Interviewer: The target is an archaeal nucleotidyltransferase domain protein, with this sequence: MDKKQVREIEWLLKKIKMKYRDAKILLFGSRARGDYLESSDYDLLVLSDDFENMPFRKRLDEIYELVDRAVNVEIICLTHKEFNKRRNELSIIKEIAKEGLVV

The starting design is a 68-residue minibinder: DLFERYIRRARELFREFGVSEEAFEREKAKFRRIRRHFAGASRAALARELEELLILIRHKLEYLARFR

Co-folded model of the target and the binder:
């Protein structure tokens, strides 16, 4: 089921899933909560085991290479293991785990 | 005072990339949510979360600058 909240970035979601075959993507922030403006960014959490042993900055470099057109997107990249650990700690990831929408 | 330092750093970052005050005000709300959520946390835990947000913002702005 396509969600209206991510229609503008469906092309990016597809590219991420093609590059990281195990990818699970959560939309969070104002667009997931429903209190967003037209100009609000898209806040994405991308989970993939392909990030294992990859420094945090390199993950961002790789994921943003997929962004080939102007769209206001902020992306967090974690392994599934890192996500499961941090969602059980006092962290922003815990909030994403509660309010995030799988897209 | 820690929060104010990070807000100042964020404003400087937005100014560096020529981003509007309106966009900065929306991003400032994310910093406020972190402060609110971590109100009972250690200063170090709060600083870590604020630093992570700044890093994410810088990466976004660096990559979006490609399309100007």
């Amino acid at each position: 089921m396509d969600k209206k909240q991510v229609r503008e970035i469906e092309w990016l979601l597809k590219k991420i899933k093609m590059k990281y075959r195990d990818a699970k993507i959560l939309l969070f922030g104002s667009r997931a909560r429903g209190d967003y403006l037209e100009s609000s960014d898209y806040d994405l959490l991308v989970l993939s085991d392909d990030f294992e042993n990859m420094p945090f900055r390199k993950r961002l470099d790789e994921i943003y290479e997929l962004v080939d057109r102007a769209v206001n997107v902020e992306i967090i990249c974690l392994t599934h293991k890192e996500f499961n650990k941090r969602r059980n700690e006092l962290s922003i990831i815990k909030e994403i785990a509660k309010e995030g929408l799988v897209v | 005072d820690l929060f104010e330092r990070y807000i100042r750093r964020a404003r400087e970052l937005f100014r560096e990339f020529g981003v509007s005050e309106e966009a900065f005000e929306r991003e400032k709300a994310k910093f406020r949510r972190i402060r609110r959520h971590f109100a009972g946390a250690s200063r170090a835990a709060l600083a870590r979360e604020l630093e992570e947000l700044l890093i994410l913002i810088r990466h976004k702005l660096e990559y979006l600058a490609r399309f100007r």

How does it sit on the target?

Designer: All the structures and binding outcomes here come from computation, not measurement. The binder uses its second and third helices. On helix 2, K30 forms salt bridges with the target's acidic D41, D43 and E74, while F38 rests on target L90 and S91. On helix 3, E49 and E52 pair with target R86, L56 lies against target L60 and I76, and K60 reaches target D41 and E74. Farther along, Y63 meets target Y64, and F67 covers the target loop from D68 to A70.

Interviewer: What happens with F67R?

Designer: It comes out far behind in the prediction. The phenylalanine lies across target D68, R69 and A70, whereas arginine keeps only the contact with D68. The loop seems to prefer a broad, nonpolar ring to a flexible, charged chain.

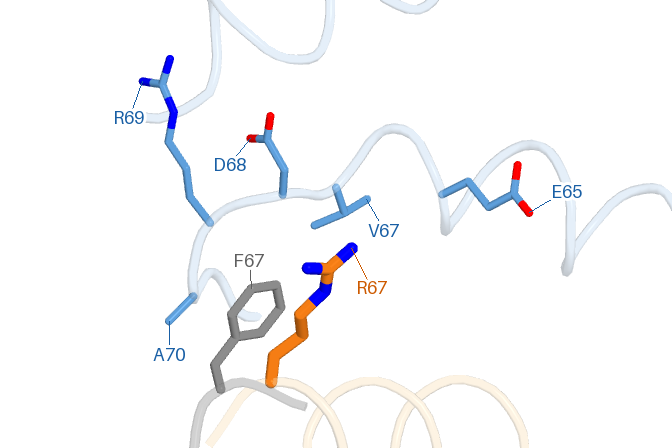
F67R beside target D68, R69 and A70, with the old side chain in gray, the new one in orange and target residues in blue. Only one of the repeated predictions is pictured each time, with dashes for its possible hydrogen bonds; only those that persist from model to model count as bonds in the text.

Interviewer: And F67K?

Designer: That is predicted to diminish binding sharply. Lysine gives up the ring's contacts and only grazes target V67 and D68. A positive charge near that aspartate apparently cannot replace the lost packing.

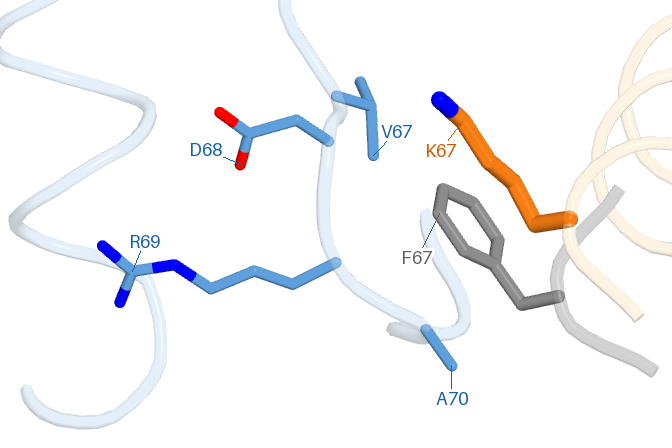
F67K beside target V67, D68, R69 and A70.

Interviewer: How does R33A/R66Q fare?

Designer: It is predicted to be harmful. On helix 2, binder R33 sits near the target's own R33 but also forms a salt bridge with target E99. Alanine removes the attraction along with the possible repulsion. Position 66, on helix 3, has no stable contact before or after. The lost bridge may matter, but either change could be responsible.

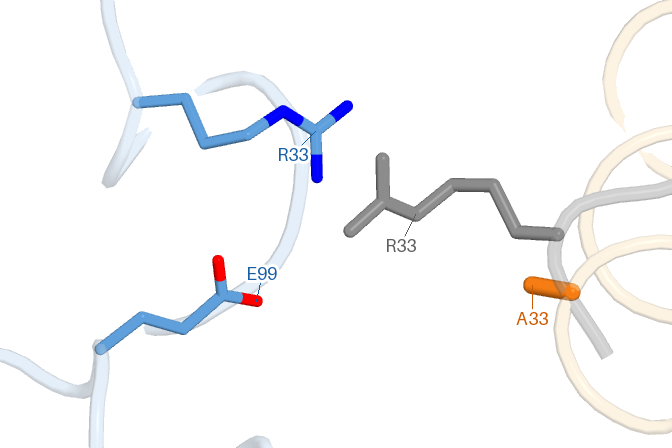
Binder change R33A with target R33 and E99.

Interviewer: What about E62D/L64K?

Designer: This variant comes out behind in the prediction. Both changes are on helix 3, where position 62 makes no lasting contact with either side chain. L64 only brushes target V71 and N72, and lysine adds a hydrogen bond to the latter. Elsewhere, though, binder K30 loses its bridge to target D43 and binder R26 its hydrogen bond to target S39, which may outweigh the gain.

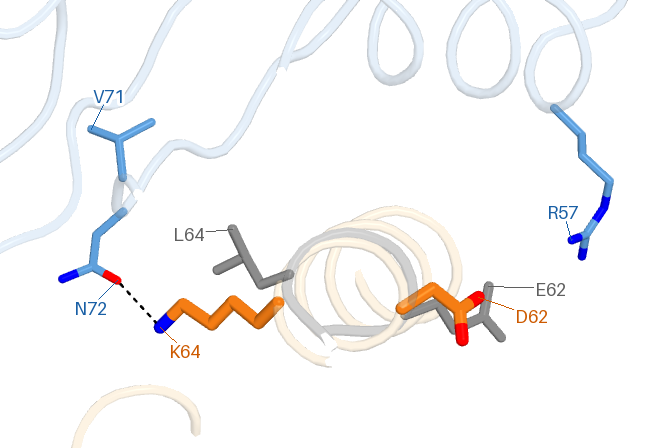
E62D/L64K with target R57, V71 and N72.

Interviewer: What does R26V/K30E do?

Designer: The prediction puts it far behind. Valine cannot make R26's hydrogen bond to target S39. Glutamate at 30 gives up the bridges to target D41, D43 and E74 and pairs with target R33, while binder K60 loses its bridge to target E74. Reversing a charge beside an acidic cluster is the likely problem, though the changes are not separated.

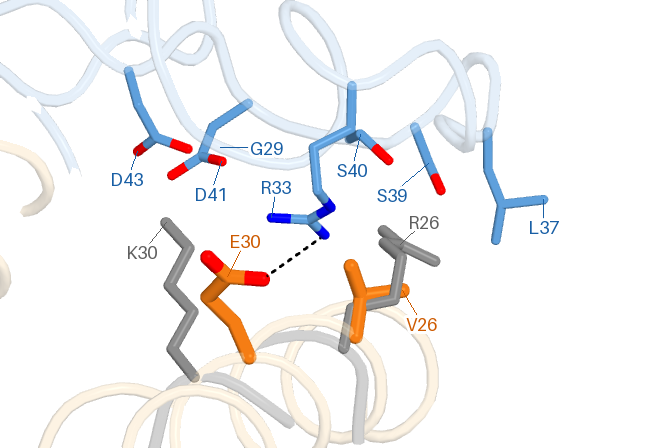
R26V/K30E with target R33, S39, D41 and D43.

Interviewer: And L56W/H59T?

Designer: It is predicted to be very harmful. In the template, still the starting design, L56 contacts target L60 and I76, and H59 leans on target R57 and L60. The variant cannot be placed reliably, so its contacts are unknown. Tryptophan may be too bulky for the middle of the interface, and threonine too short to replace histidine.

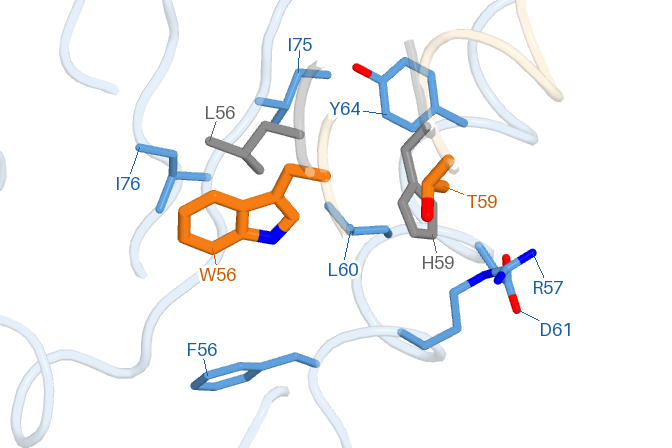
L56W/H59T with target F56, R57, L60 and I76.

Interviewer: What about L56F alone?

Designer: That comes out behind in the prediction. Phenylalanine keeps leucine's contact with target I76 but loses target L60. Both side chains are hydrophobic, so this patch seems to select for size and shape as well.

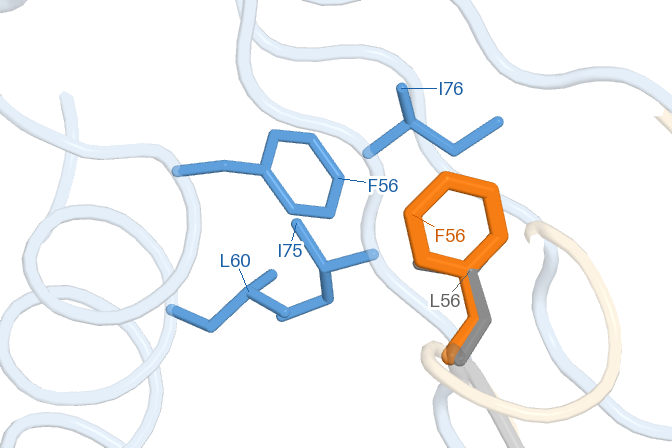
L56F among target F56, L60, I75 and I76.

Interviewer: How does Y63E/F67K compare?

Designer: It is predicted to diminish binding greatly. The aromatic rings that rest on target Y64 and the neighbouring loop both become charged chains, and no dependable pose emerges. F67K is already very harmful alone in the prediction, so the share of Y63E is unclear.

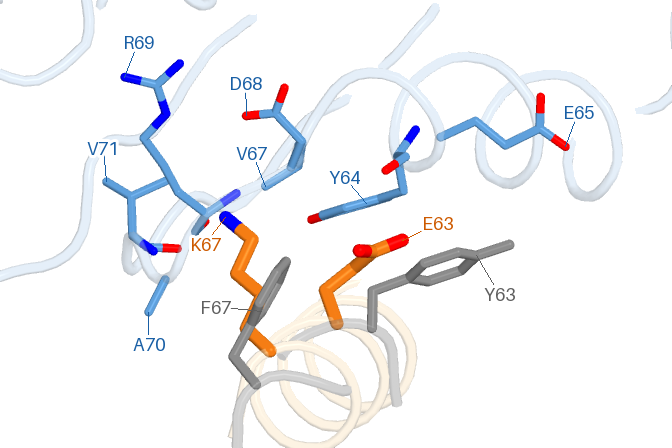
Y63E/F67K laid onto the template's pose, near target Y64, D68, R69 and A70.

Interviewer: What comes of I57V/K60R?

Designer: The pair is predicted to be harmful. On helix 3, position 57 only skims target E74 either way. Arginine at 60 holds on to target E74, but loses lysine's bridge to target D41, hydrogen bond to target N72 and contact with target V73. The charge is conserved, so perhaps arginine's wider, flat tip fits less well.

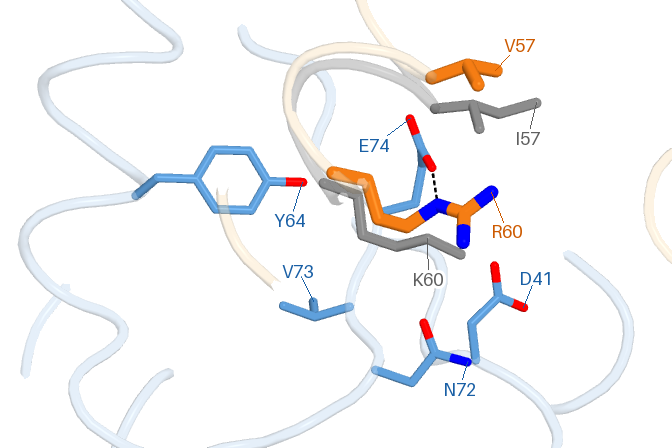
I57V/K60R with target D41, N72, V73 and E74.

Interviewer: And L64N?

Designer: It comes out about level in the prediction, and the template stays as it is. Asparagine, like leucine, hardly reaches target V71 and N72. Binder K60 loses its hydrogen bond to target N72 while binder I55 gains contact with target F56, so these shifts are presumably minor or cancel out.

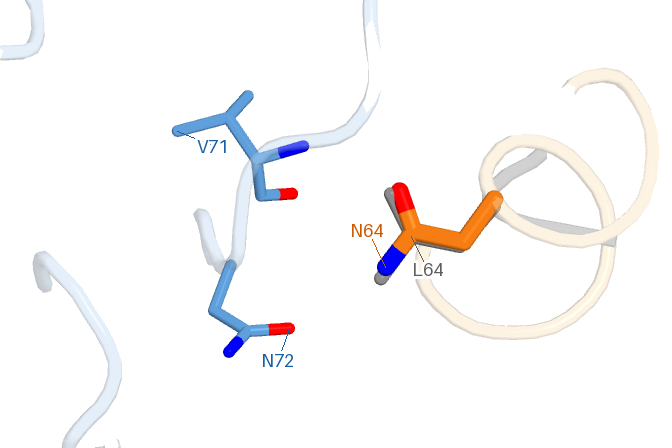
L64N beside target V71 and N72.

Interviewer: What does F38Q/Y63M do?

Designer: It is predicted to boost binding greatly, and it becomes the template. Methionine at 63 keeps tyrosine's contact with target Y64 and adds target V67, perhaps because a flexible nonpolar chain follows that surface better than a rigid ring. Glutamine at 38 gives up the packing on target L90 and S91, but nearby binder I34 now meets target I92, and binder H37 meets target L90. Some contacts go, including binder E49's bridge to target R86. Neither change can take the credit alone.

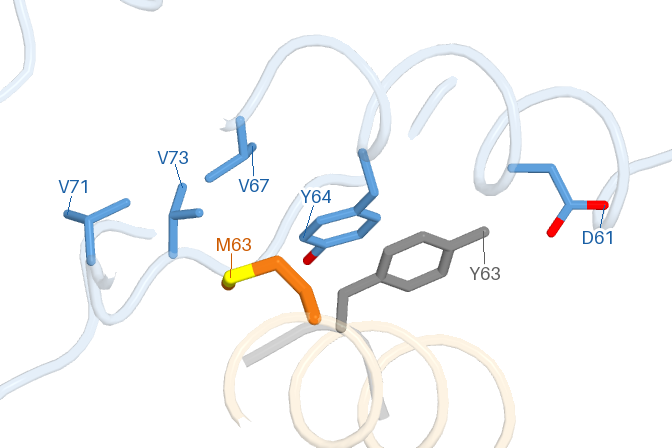
Y63M with target Y64, V67 and their neighbours.

Interviewer: On that template, what about K60I/R66K?

Designer: It falls far behind in the prediction, with no trustworthy pose. In the template, K60 bridges target D41 and E74, and R66 now hydrogen-bonds to the backbone of target Y64 and V67. Isoleucine cannot form salt bridges, and lysine offers fewer hydrogen-bond donors than arginine, so both changes could contribute.

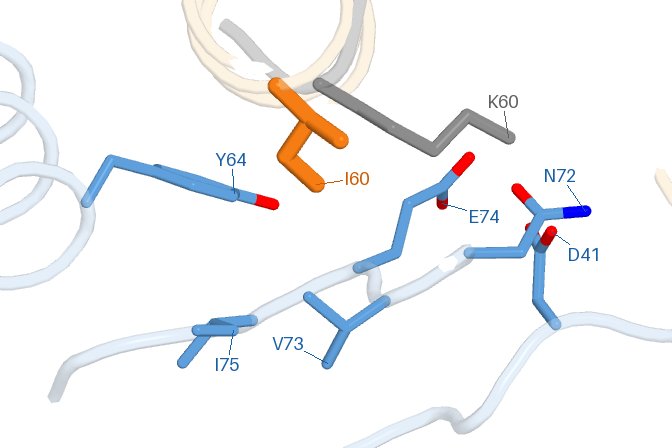
K60I laid onto the template's pose, near target D41, V73 and E74.

Interviewer: How does L56V fare?

Designer: It is predicted to be helpful, and it joins F38Q/Y63M in the template. Leucine here contacts target F56, L60 and I76. Valine keeps the first two and trades the third for target E74 and I75. Binder E49 also regains its bridge to target R86, and binder A41 takes over from H37 against target L90. Given the setback with phenylalanine, a smaller side chain may let helix 3 settle more comfortably.

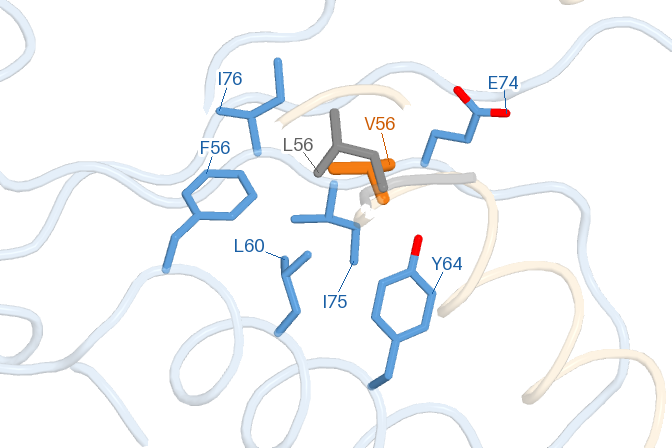
L56V among target F56, L60, E74, I75 and I76.

Interviewer: And R66E?

Designer: That is predicted to be severely harmful. In this template R66 only brushes target Y64 and V67, and the variant has no reliable placement, so the contacts do not explain so large an effect. A negative charge might be unwelcome near target E65 and D68, but that is a guess.

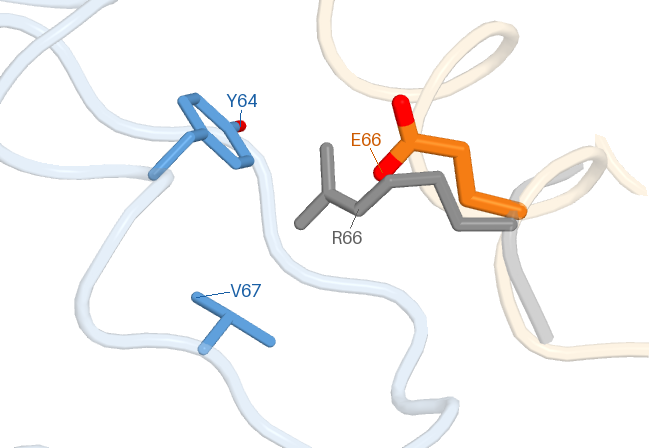
R66E laid onto the template's pose, beside target Y64 and V67.

Interviewer: What happens with Q38Y?

Designer: It comes out behind in the prediction. In the current template, Q38 hydrogen-bonds to the backbone of target L90. Tyrosine exchanges that bond for packing on target L90 and S91, much like the original phenylalanine. This loop appears better served by a polar partner for its backbone than by a ring.

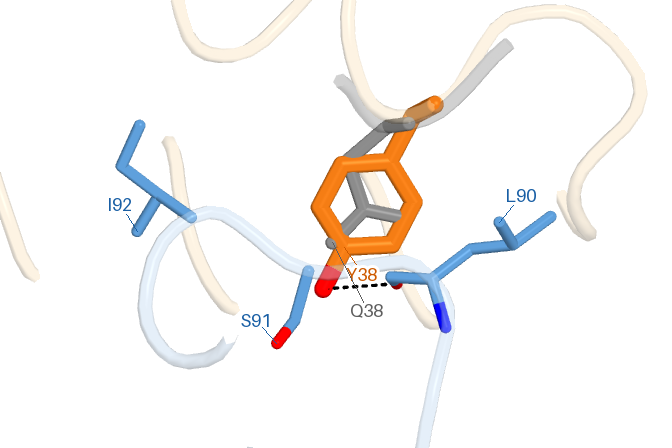
Q38Y beside target L90, S91 and I92.

Interviewer: What about R66L?

Designer: Binding is predicted to diminish steeply. Arginine's light touch on target Y64 and V67 gives way to an uncertain pose. Leucine is uncharged, so repulsion cannot account for both this and R66E. Arginine itself may supply something, such as positive charge or the backbone hydrogen bonds seen in the previous template.

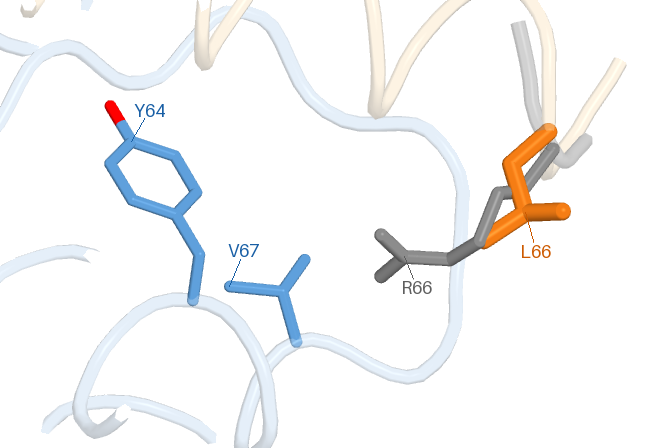
R66L laid onto the template's pose, beside target Y64 and V67.

Interviewer: How does K60R/L64Y compare?

Designer: The prediction places it behind the template. Arginine keeps the bridges to target D41 and E74, tyrosine keeps the contact that L64 now has with target A70, and both hydrogen-bond to target N72. However, position 60 loses its packing on target Y64 and V73, and binder M63 loses target V67. Both variants containing K60R lose target V73, which suggests that lysine's fit matters, although neither isolates that change.

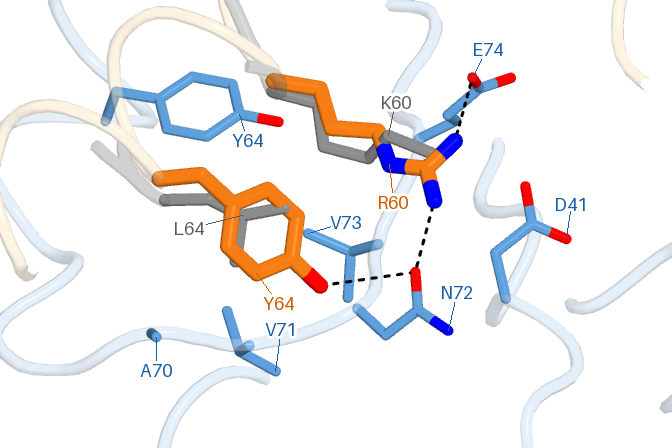
K60R/L64Y with target D41, Y64, A70, N72, V73 and E74.

Interviewer: Which design is best overall?

Designer: The one carrying F38Q/L56V/Y63M. It comes out far ahead of the start in the prediction, with a confidently modelled interface. Its sequence is: DLFERYIRRARELFREFGVSEEAFEREKAKFRRIRRHQAGASRAALARELEELLIVIRHKLEMLARFR

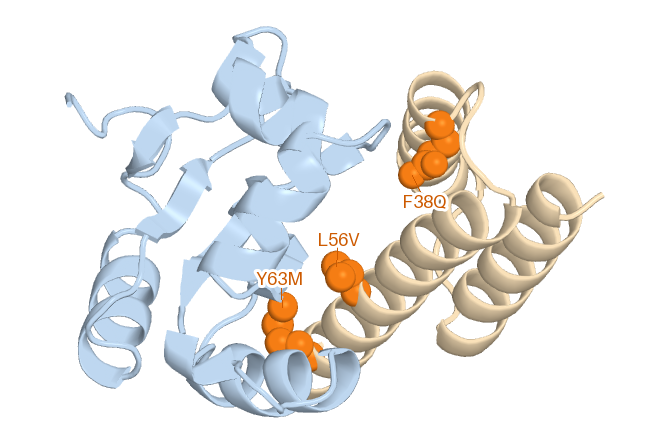
The whole final complex, with the target in pale blue, the binder in pale orange and the side chains of F38Q/L56V/Y63M as orange spheres.

Interviewer: So what does this target want from a binder?

Designer: The predictions favor lysines at binder positions 30 and 60, facing the target's acidic cluster of D41, D43 and E74. The best design also keeps R33 paired with target E99, and E49 and E52 with target R86. The nonpolar contacts each favor a particular shape: a compact valine at 56 against target F56 and L60, and a phenylalanine ring at 67 over the loop from target D68 to A70. A flexible methionine at 63, against target Y64 and V67, is favored together with a glutamine at 38 that can bond to the backbone of target L90. Arginine is worth keeping at 66 despite its sparse contacts.

The predictions argue against aromatic bulk at 56, tyrosine at 38 and positive charge at 67. Less directly, since the evidence comes from paired changes, they also discourage an acid at 30 and replacing the lysine at 60, even with arginine.